An arginine juts from a helix on the DNA repair protein methylated-DNA-[protein]-cysteine S-methyltransferase, offering a binder both a positive charge and a long flank to lean on. That protein is our target, and the starting design is a helical minibinder of 85 residues. Every structure and outcome here is a computed prediction, with no lab measurement behind it.

Target: MHKALFLLRKIPKGKVTTYGELARVTKSSPRAIGQVMRRNQHPELYPCYKCVSASGRIHGYDGCLKGGKVDKKISLLKKDGIEIRNKRVDLSKYLHKFE

Starting design: MREADRLLERLLRYVDDPDERRILREARRRAREGEVTEEAVDAVLSLYELYHESPGEPAEVIEAYARAVRELRRLRRAFERRARQ

The predicted pose of the binder on its target:
């Protein structure tokens, strides 16, 4: 699962990805990717805050945000210049797909 | 008894991941205490979405999650109304 964390570093500023997209590229499942994100010990190196659901919804229970706060994840995404509405990111605008 | 409590107990019989179990147990505790926070609902909804998006997860587990989220939202609205008074 370390592959998914390295892929986070390749997401351009102002873009996000999904648990499903990471699962596709790493030949895993969205649930398994969720577990990887919750157990990320170095969120300053591997920005798991950039990972959202297939609908663009922002999860509050991943380990990259110690303290477990949706508001902190939203704040980090806004610092990247991403517009957030009702705790969702517009994936048609902001989704990064890996090759 | 309380529907949310029954659904969360049922999910805890299926789920074996320690982190997912921790999320479900916390939501169950808050449902019992009548203090369902937005964070508790969000956490269970997040698990639902990951299961729903994952191939091979049992349909009955996904459905139990969907129902649990609906019940937790109902309890959250009731808690929110009480907190305003």
């Amino acid at each position: 699962m370390h592959k998914a964390l390295f892929l986070l570093r390749k997401i351009p500023k102002g873009k996000v990805t999904t648990y499903g997209e990471l699962a596709r590229v790493t030949k895993s499942s969205p649930r398994a990717i969720g577990q990887v994100m919750r157990r990320n010990q170095h969120p300053e190196l591997y920005p798991c805050y950039k990972c959202v659901s297939a609908s663009g919804r922002i999860h509050g229970y991943d380990g990259c945000l110690k303290g477990g706060k949706v508001d902190k994840k939203i704040s980090l995404l806004k610092k990247d210049g991403i517009e957030i509405r009702n705790k969702r990111v517009d994936l048609s605008k902001y989704l990064h797909k890996f090759e | 008894m309380r529907e949310a409590d029954r659904l969360l107990e049922r999910l805890l019989r299926y789920v074996d991941d320690p982190d997912e179990r921790r999320i479900l147990r916390e939501a169950r505790r808050r449902a019992r205490e009548g203090e369902v926070t937005e964070e508790a609902v969000d956490a269970v909804l997040s698990l639902y979405e990951l299961y729903h998006e994952s191939p091979g997860e049992p349909a009955e587990v996904i459905e139990a999650y969907a129902r649990a989220v609906r019940e937790l939202r109902r309890l959250r609205r009731a808690f929110e109304r009480r907190a305003r008074q």

The arginine is the target's Arg31. Nearby lie its Arg38, Arg39 and Arg57, along with Tyr19, Pro30, Gln35 and His59. The binder meets this surface with its second and third helices and the adjoining loops. Each variant makes one or two swaps in the best design so far, the template, and is compared with it.

What do Leu50→Gly and Glu57→Pro together do to the strength of the complex?

Result: They are predicted to weaken it greatly, leaving no reliable binding pose. In the template, Leu50 on the third helix rests against the target's Tyr19 and Gly34, while Glu57 in the following loop forms a salt bridge with Arg31. Glycine removes the hydrophobic side chain and proline removes the charge, so either could be responsible.

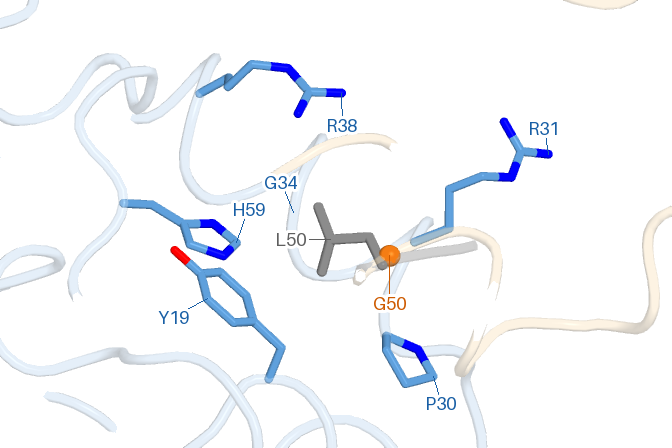
Leu50→Gly near the target's Tyr19, Pro30 and Gly34, with the old side chain gray, the new one orange and target residues blue. These views use one predicted model apiece and draw its polar contacts as dashes; only those that persist from model to model count as bonds in the text.

Does Ser46→His damage the interface?

Result: Yes, predicted binding suffers badly. Ser46, on the third helix, hydrogen bonds to the target's Arg57 and sits against its His59. With histidine, the complex cannot be modelled with confidence. The larger ring may be hard to accommodate in this particular template.

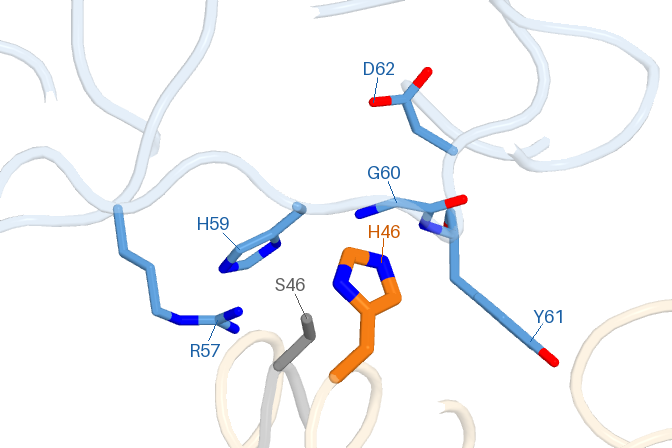
Ser46→His beside the target's Arg57, His59 and Gly60.

Would Glu49→Val with Glu57→Phe be expected to raise or lower binding?

Result: Lower it sharply, most likely. The binder's Glu49, on the third helix, lies along the target's Arg57 and pairs with its charge, while the binder's Glu57 pairs with Arg31. Hydrophobic replacements can form neither salt bridge, a plausible reason that no dependable pose emerges, though the two effects cannot be separated.

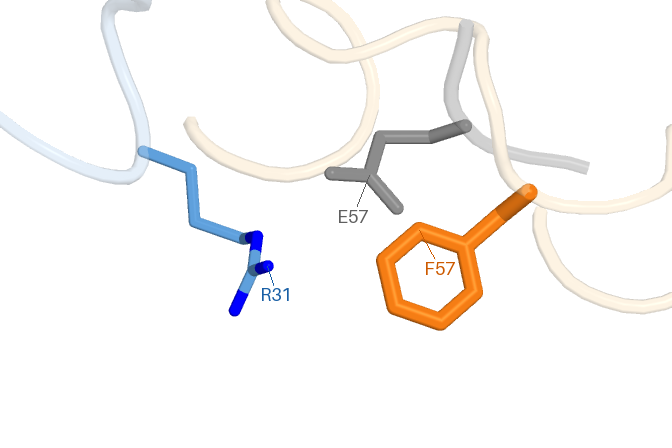
Glu57→Phe next to the target's Arg31.

Does Ser54→Trp leave modelled binding unchanged?

Result: No, predicted binding falls steeply. The binder's Ser54, just past the third helix, hydrogen bonds to the backbone of the target's Arg31. Reaching a backbone takes a close approach, which probably leaves little room for tryptophan. The variant has no convincing pose.

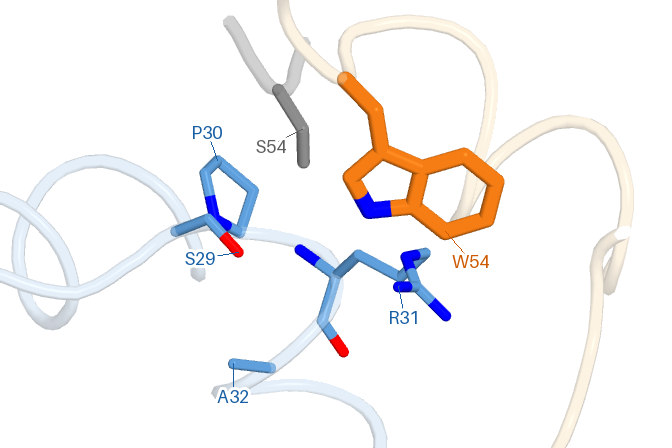
Ser54→Trp beside the target's Ser29, Pro30 and Arg31.

How does Tyr51→Phe affect the strength of the complex?

Result: It strengthens the modelled complex. This third-helix residue leans on the target's Arg31 both before and after, so the contacts do not explain the gain. One possibility is that the ring does the useful work and the hydroxyl is awkward to satisfy here. Phe51 joins the template.

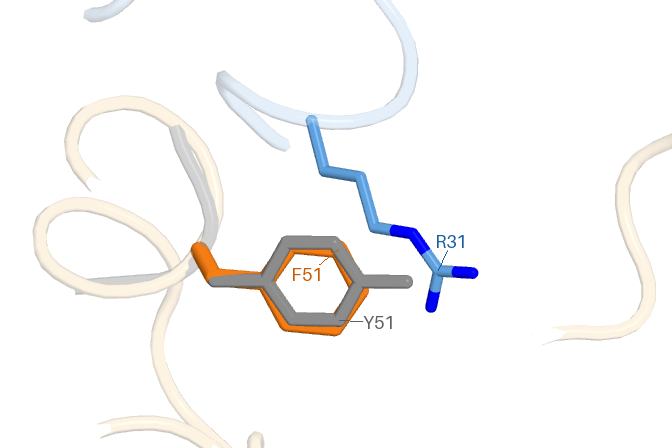
Tyr51→Phe against the target's Arg31.

Is Pro55→Ser harmful to the interface?

Result: No, binding is predicted to hold at about the same level. Pro55, in the loop after the third helix, only grazes the target's Pro30, and serine makes no lasting contact. Neither that light touch nor proline's rigidity seems essential. With no clear gain, the template keeps Pro55.

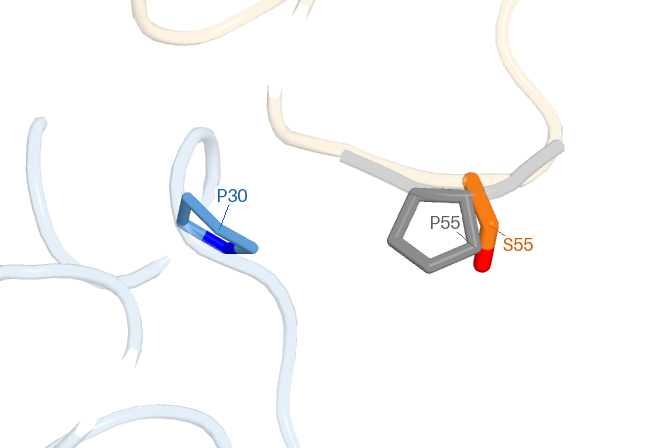
Pro55→Ser near the target's Pro30.

Is Pro55→Met predicted to raise or lower binding relative to the template?

Result: Lower it, most likely by a wide margin. Methionine also finds no stable contact with the target, and the binder's Glu49 stops packing against the target's Arg57. Since serine is tolerated, losing proline cannot be the whole story. The longer side chain may disturb the loop and neighboring helix, but the contacts leave so large a drop mostly unexplained.

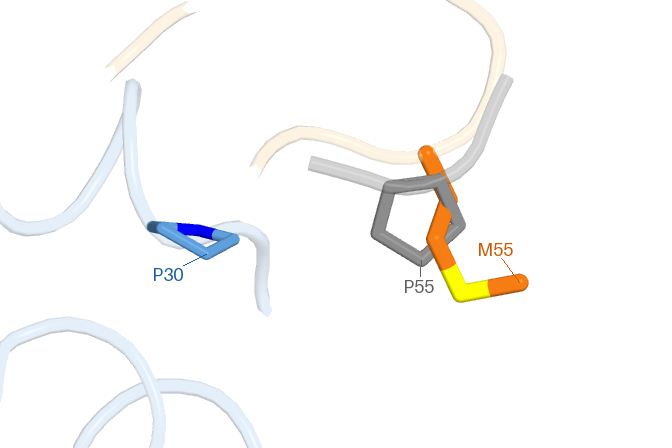
Pro55→Met near the target's Pro30.

Does computed binding stay the same with Leu50→Asp?

Result: No, it is predicted to drop heavily, with no trustworthy pose. In the current template, Leu50 nestles among the target's Tyr19, Pro30 and His59. Aspartate would bring a charge into this patch of rings, where shedding water is probably costly. Even a site rich in arginine has places that do not suit an acid.

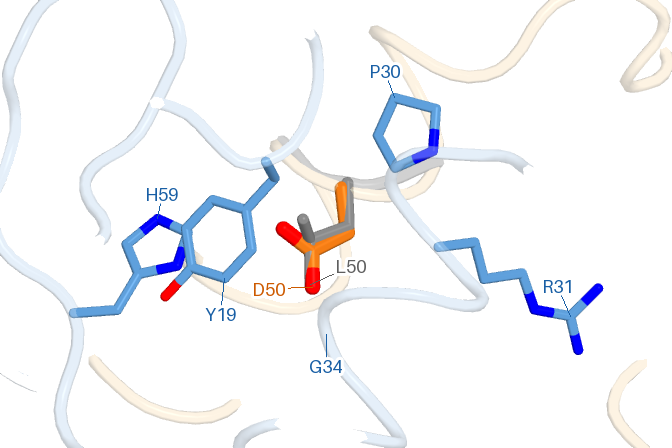
Leu50→Asp among the target's Tyr19, Pro30 and His59.

What does Asp17→Asn do to the complex?

Result: It weakens it severely in the prediction. Asp17, in the loop before the second helix, touches the target's Gln35 and forms a salt bridge with Arg39. Asparagine is nearly the same size but neutral, and no secure pose remains. That suggests the charge itself matters here.

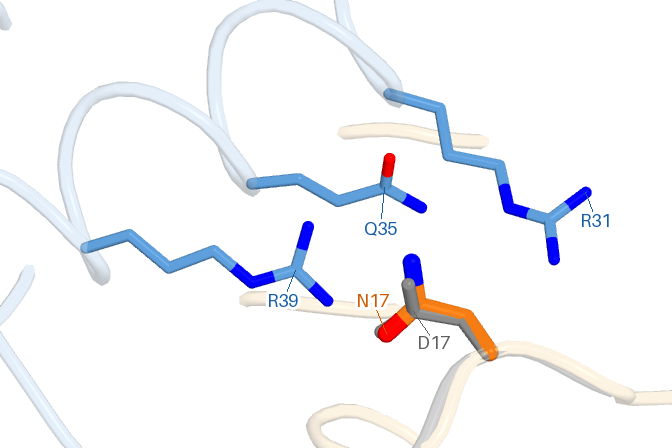
Asp17→Asn near the target's Gln35 and Arg39.

Does Leu50→Phe hurt the interface?

Result: Yes, binding is expected to suffer a great deal. Phenylalanine is hydrophobic like leucine, yet the fit against the target's Tyr19, Pro30 and His59 gives way to an uncertain pose. Taken with the aspartate variant, this suggests that the patch selects for shape as well as greasiness, and that a broad, flat ring fits poorly.

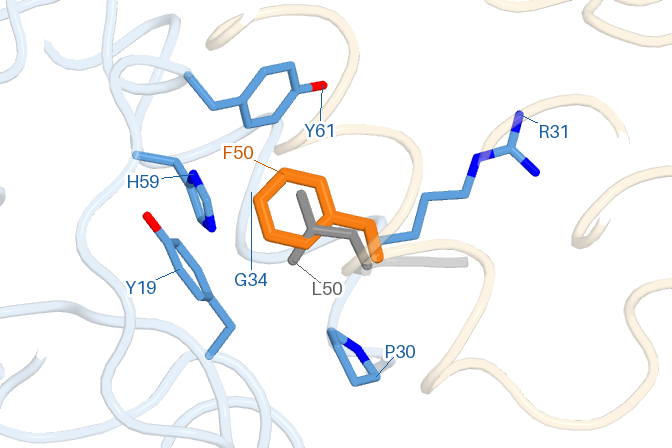
Leu50→Phe among the target's Tyr19, Pro30 and His59.

On the template that now carries Phe51, would Ser46→His be expected to raise or lower binding?

Result: Raise it, most likely. His46 gives up serine's hydrogen bond to the target's Arg57, but hydrogen bonds to Tyr19 and packs against both Tyr19 and His59. The binder's Asp42 and Leu45 also come into contact with His59, Asp42 with a hydrogen bond. In exchange, Glu49 loses its packing on Arg57, Leu50 leaves His59, and Glu53 drops a hydrogen bond to the backbone of the target's Ala54.

Only Tyr51→Phe distinguishes this from the earlier histidine variant, so a swap's predicted value can depend on its background. The contacts do not show how the two positions are linked. His46 is carried forward.

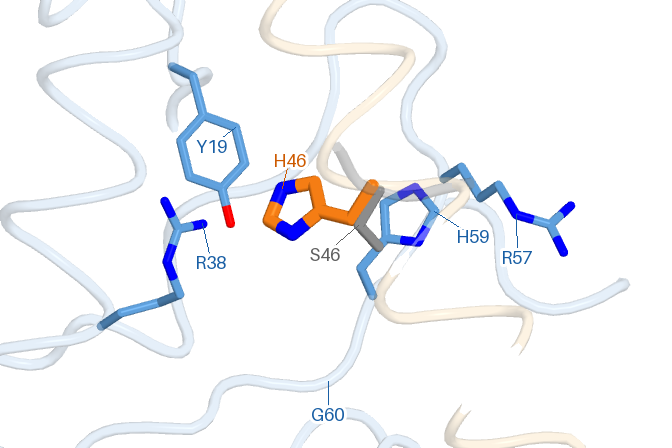
Ser46→His with the target's Tyr19, Arg57 and His59.

Do Leu47→Val and Glu53→Lys leave modelled binding unchanged?

Result: No, predicted binding goes far down and the pose becomes unreliable. Both sit on the third helix, where Leu47 just brushes the target's Arg38 and Glu53 rests on Pro30. Placing lysine near a positive surface is a reasonable suspect, but valine is also less comfortable in a helix than leucine, and neither swap is tested alone.

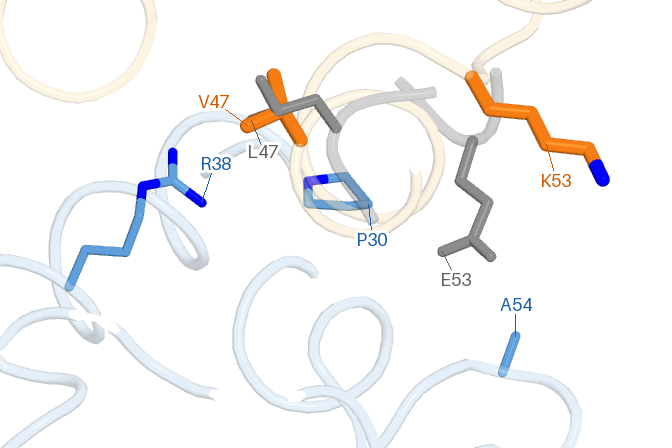
Leu47→Val and Glu53→Lys with the target's Pro30, Arg38 and Ala54.

What do Asp16→Glu and Glu20→Gln do to the strength of the complex?

Result: They are expected to weaken it drastically. The binder's Asp16, in a loop, pairs with the target's Arg31. Glu20, on the second helix, packs against Arg31, forms salt bridges with Arg31 and Arg38, and hydrogen bonds to Gln35. Neutralizing such a well-connected acid could explain why no firm pose is found, although lengthening residue 16 may contribute too.

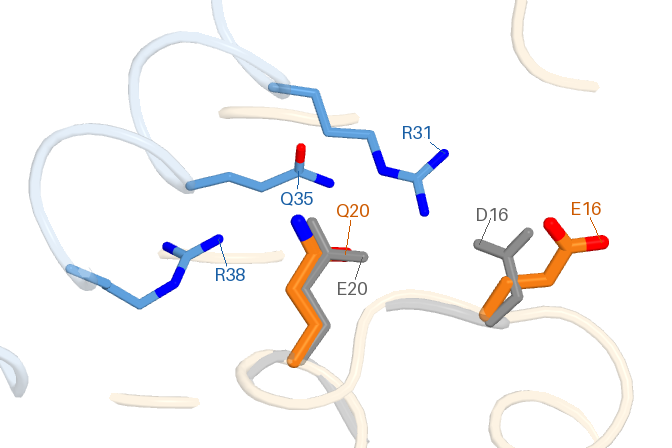
Asp16→Glu and Glu20→Gln near the target's Arg31, Gln35 and Arg38.

Does Phe51→Trp damage the interface?

Result: Yes, predicted binding suffers. Tryptophan still lies against the target's Arg31, but other contacts shift. The binder's Asp17 gains a salt bridge to Arg38 and Ala43 reaches the target's Tyr61, while Glu20 loses its packing on Arg31 and its hydrogen bond to Gln35, and Asp42 no longer packs on His59. With phenylalanine ahead of both tyrosine and tryptophan, a compact, purely nonpolar ring seems to fit best.

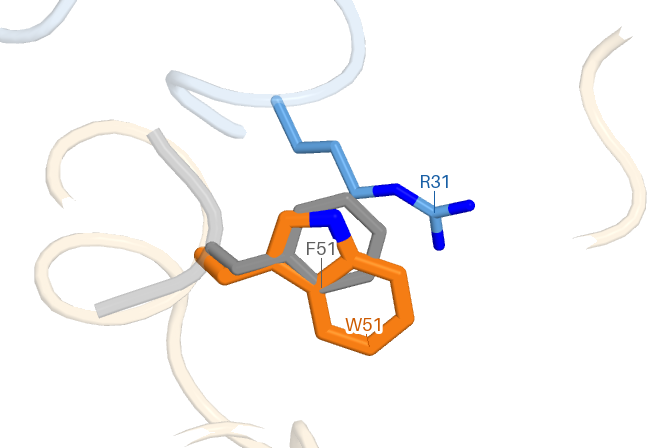
Phe51→Trp against the target's Arg31.

Would Asp42→Leu be expected to raise or lower binding?

Result: Lower it substantially, most likely. Asp42, on the third helix, sits against the target's His59 and hydrogen bonds both to that residue and to the backbone of Gly60. Leucine's side chain cannot make hydrogen bonds, which may be why the variant has no well-defined pose.

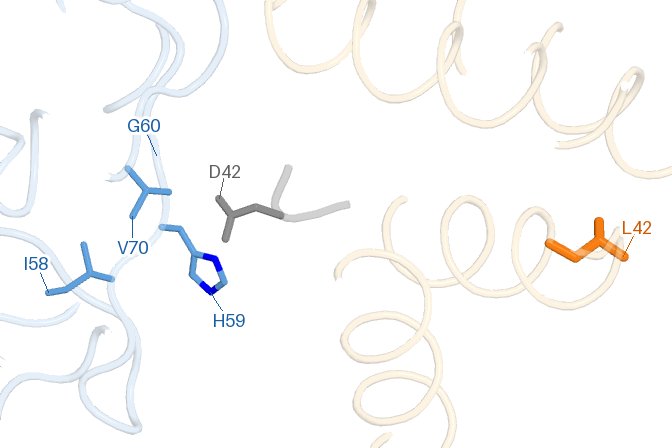
Asp42→Leu beside the target's His59 and Gly60.

Is computed binding unchanged by Pro18→Glu with Ile62→Val?

Result: No, predicted binding goes up. Residue 18, on the second helix, only skims the target's Arg39 as either proline or glutamate, and residue 62, on the fourth helix, makes no sustained target contact in either form. The visible change is that Glu20 now packs against Gln35. Extra negative charge near the arginines might help, as might altered packing within the binder, but neither swap can take the credit alone. Both enter the template.

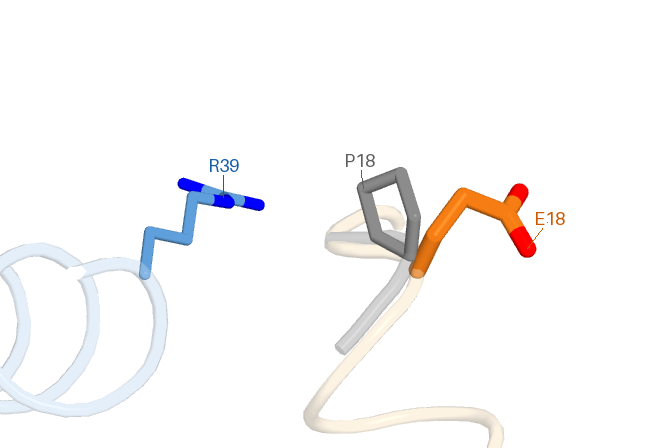
Pro18→Glu near the target's Arg39.

How does His46→Asp change the strength of the complex?

Result: Nothing notable changes in predicted strength, although the contacts rearrange. Histidine lies against the target's Tyr19 and His59. Aspartate leaves Tyr19, forms a salt bridge with Arg57, packs on His59 and Tyr61, and hydrogen bonds to the backbone of Gly60. The binder's Asp19, Leu47 and Glu49 gain packing against Arg38, Tyr61 and Arg57 respectively, but Glu20 loses its packing on Arg31 and Gln35 and its salt bridge to Arg38. Gains and losses appear to cancel, and the template keeps His46.

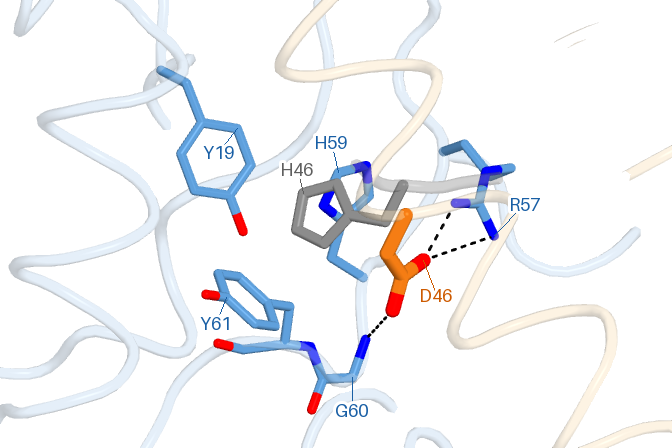
His46→Asp among the target's Tyr19, Arg57, His59, Gly60 and Tyr61.

The best design overall therefore carries Pro18→Glu, Ser46→His, Tyr51→Phe and Ile62→Val. It is predicted to bind far better than the starting design, with a confidently modelled interface.

Final design: MREADRLLERLLRYVDDEDERRILREARRRAREGEVTEEAVDAVLHLYELFHESPGEPAEVVEAYARAVRELRRLRRAFERRARQ

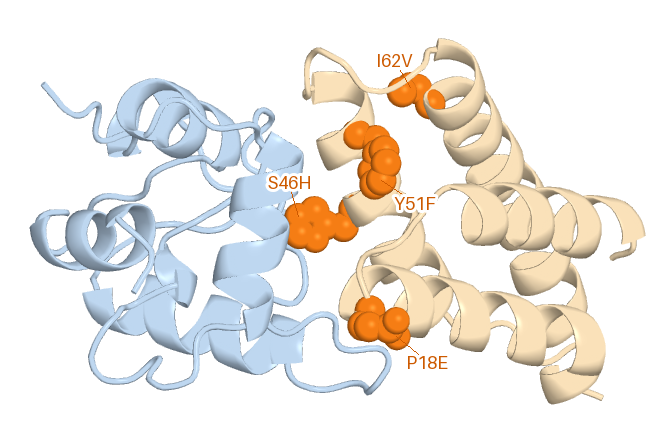
The final complex, with the target pale blue, the binder pale orange and side chains that differ from the start as orange spheres.

So what does this target want from a binder? The predictions favor acids facing its arginines: the binder's Asp16, Glu20 and Glu57 at Arg31, Glu20 also at Arg38, Asp17 and Asp19 at Arg39, and Asp42 at Arg57 and His59. Single swaps support this most directly at positions 17 and 42. The evidence for Asp16, Glu20, Glu57 and the third helix's Glu49 and Glu53 comes from paired swaps, and Asp19 is untested.

Among these charges, the predictions favor closely fitted side chains: leucine at binder position 50 against the target's Tyr19 and Pro30, phenylalanine at 51 against Arg31, and a small serine at 54 reaching that arginine's backbone. With Phe51 present, histidine at 46 improves on serine beside the target's His59, and aspartate does about as well as histidine. Glu18 and Val62 are favored as a pair. What the predictions advise against is neutralizing the interface acids, putting a charge or an aromatic ring at 50, and adding bulk at 51, 54 or 55.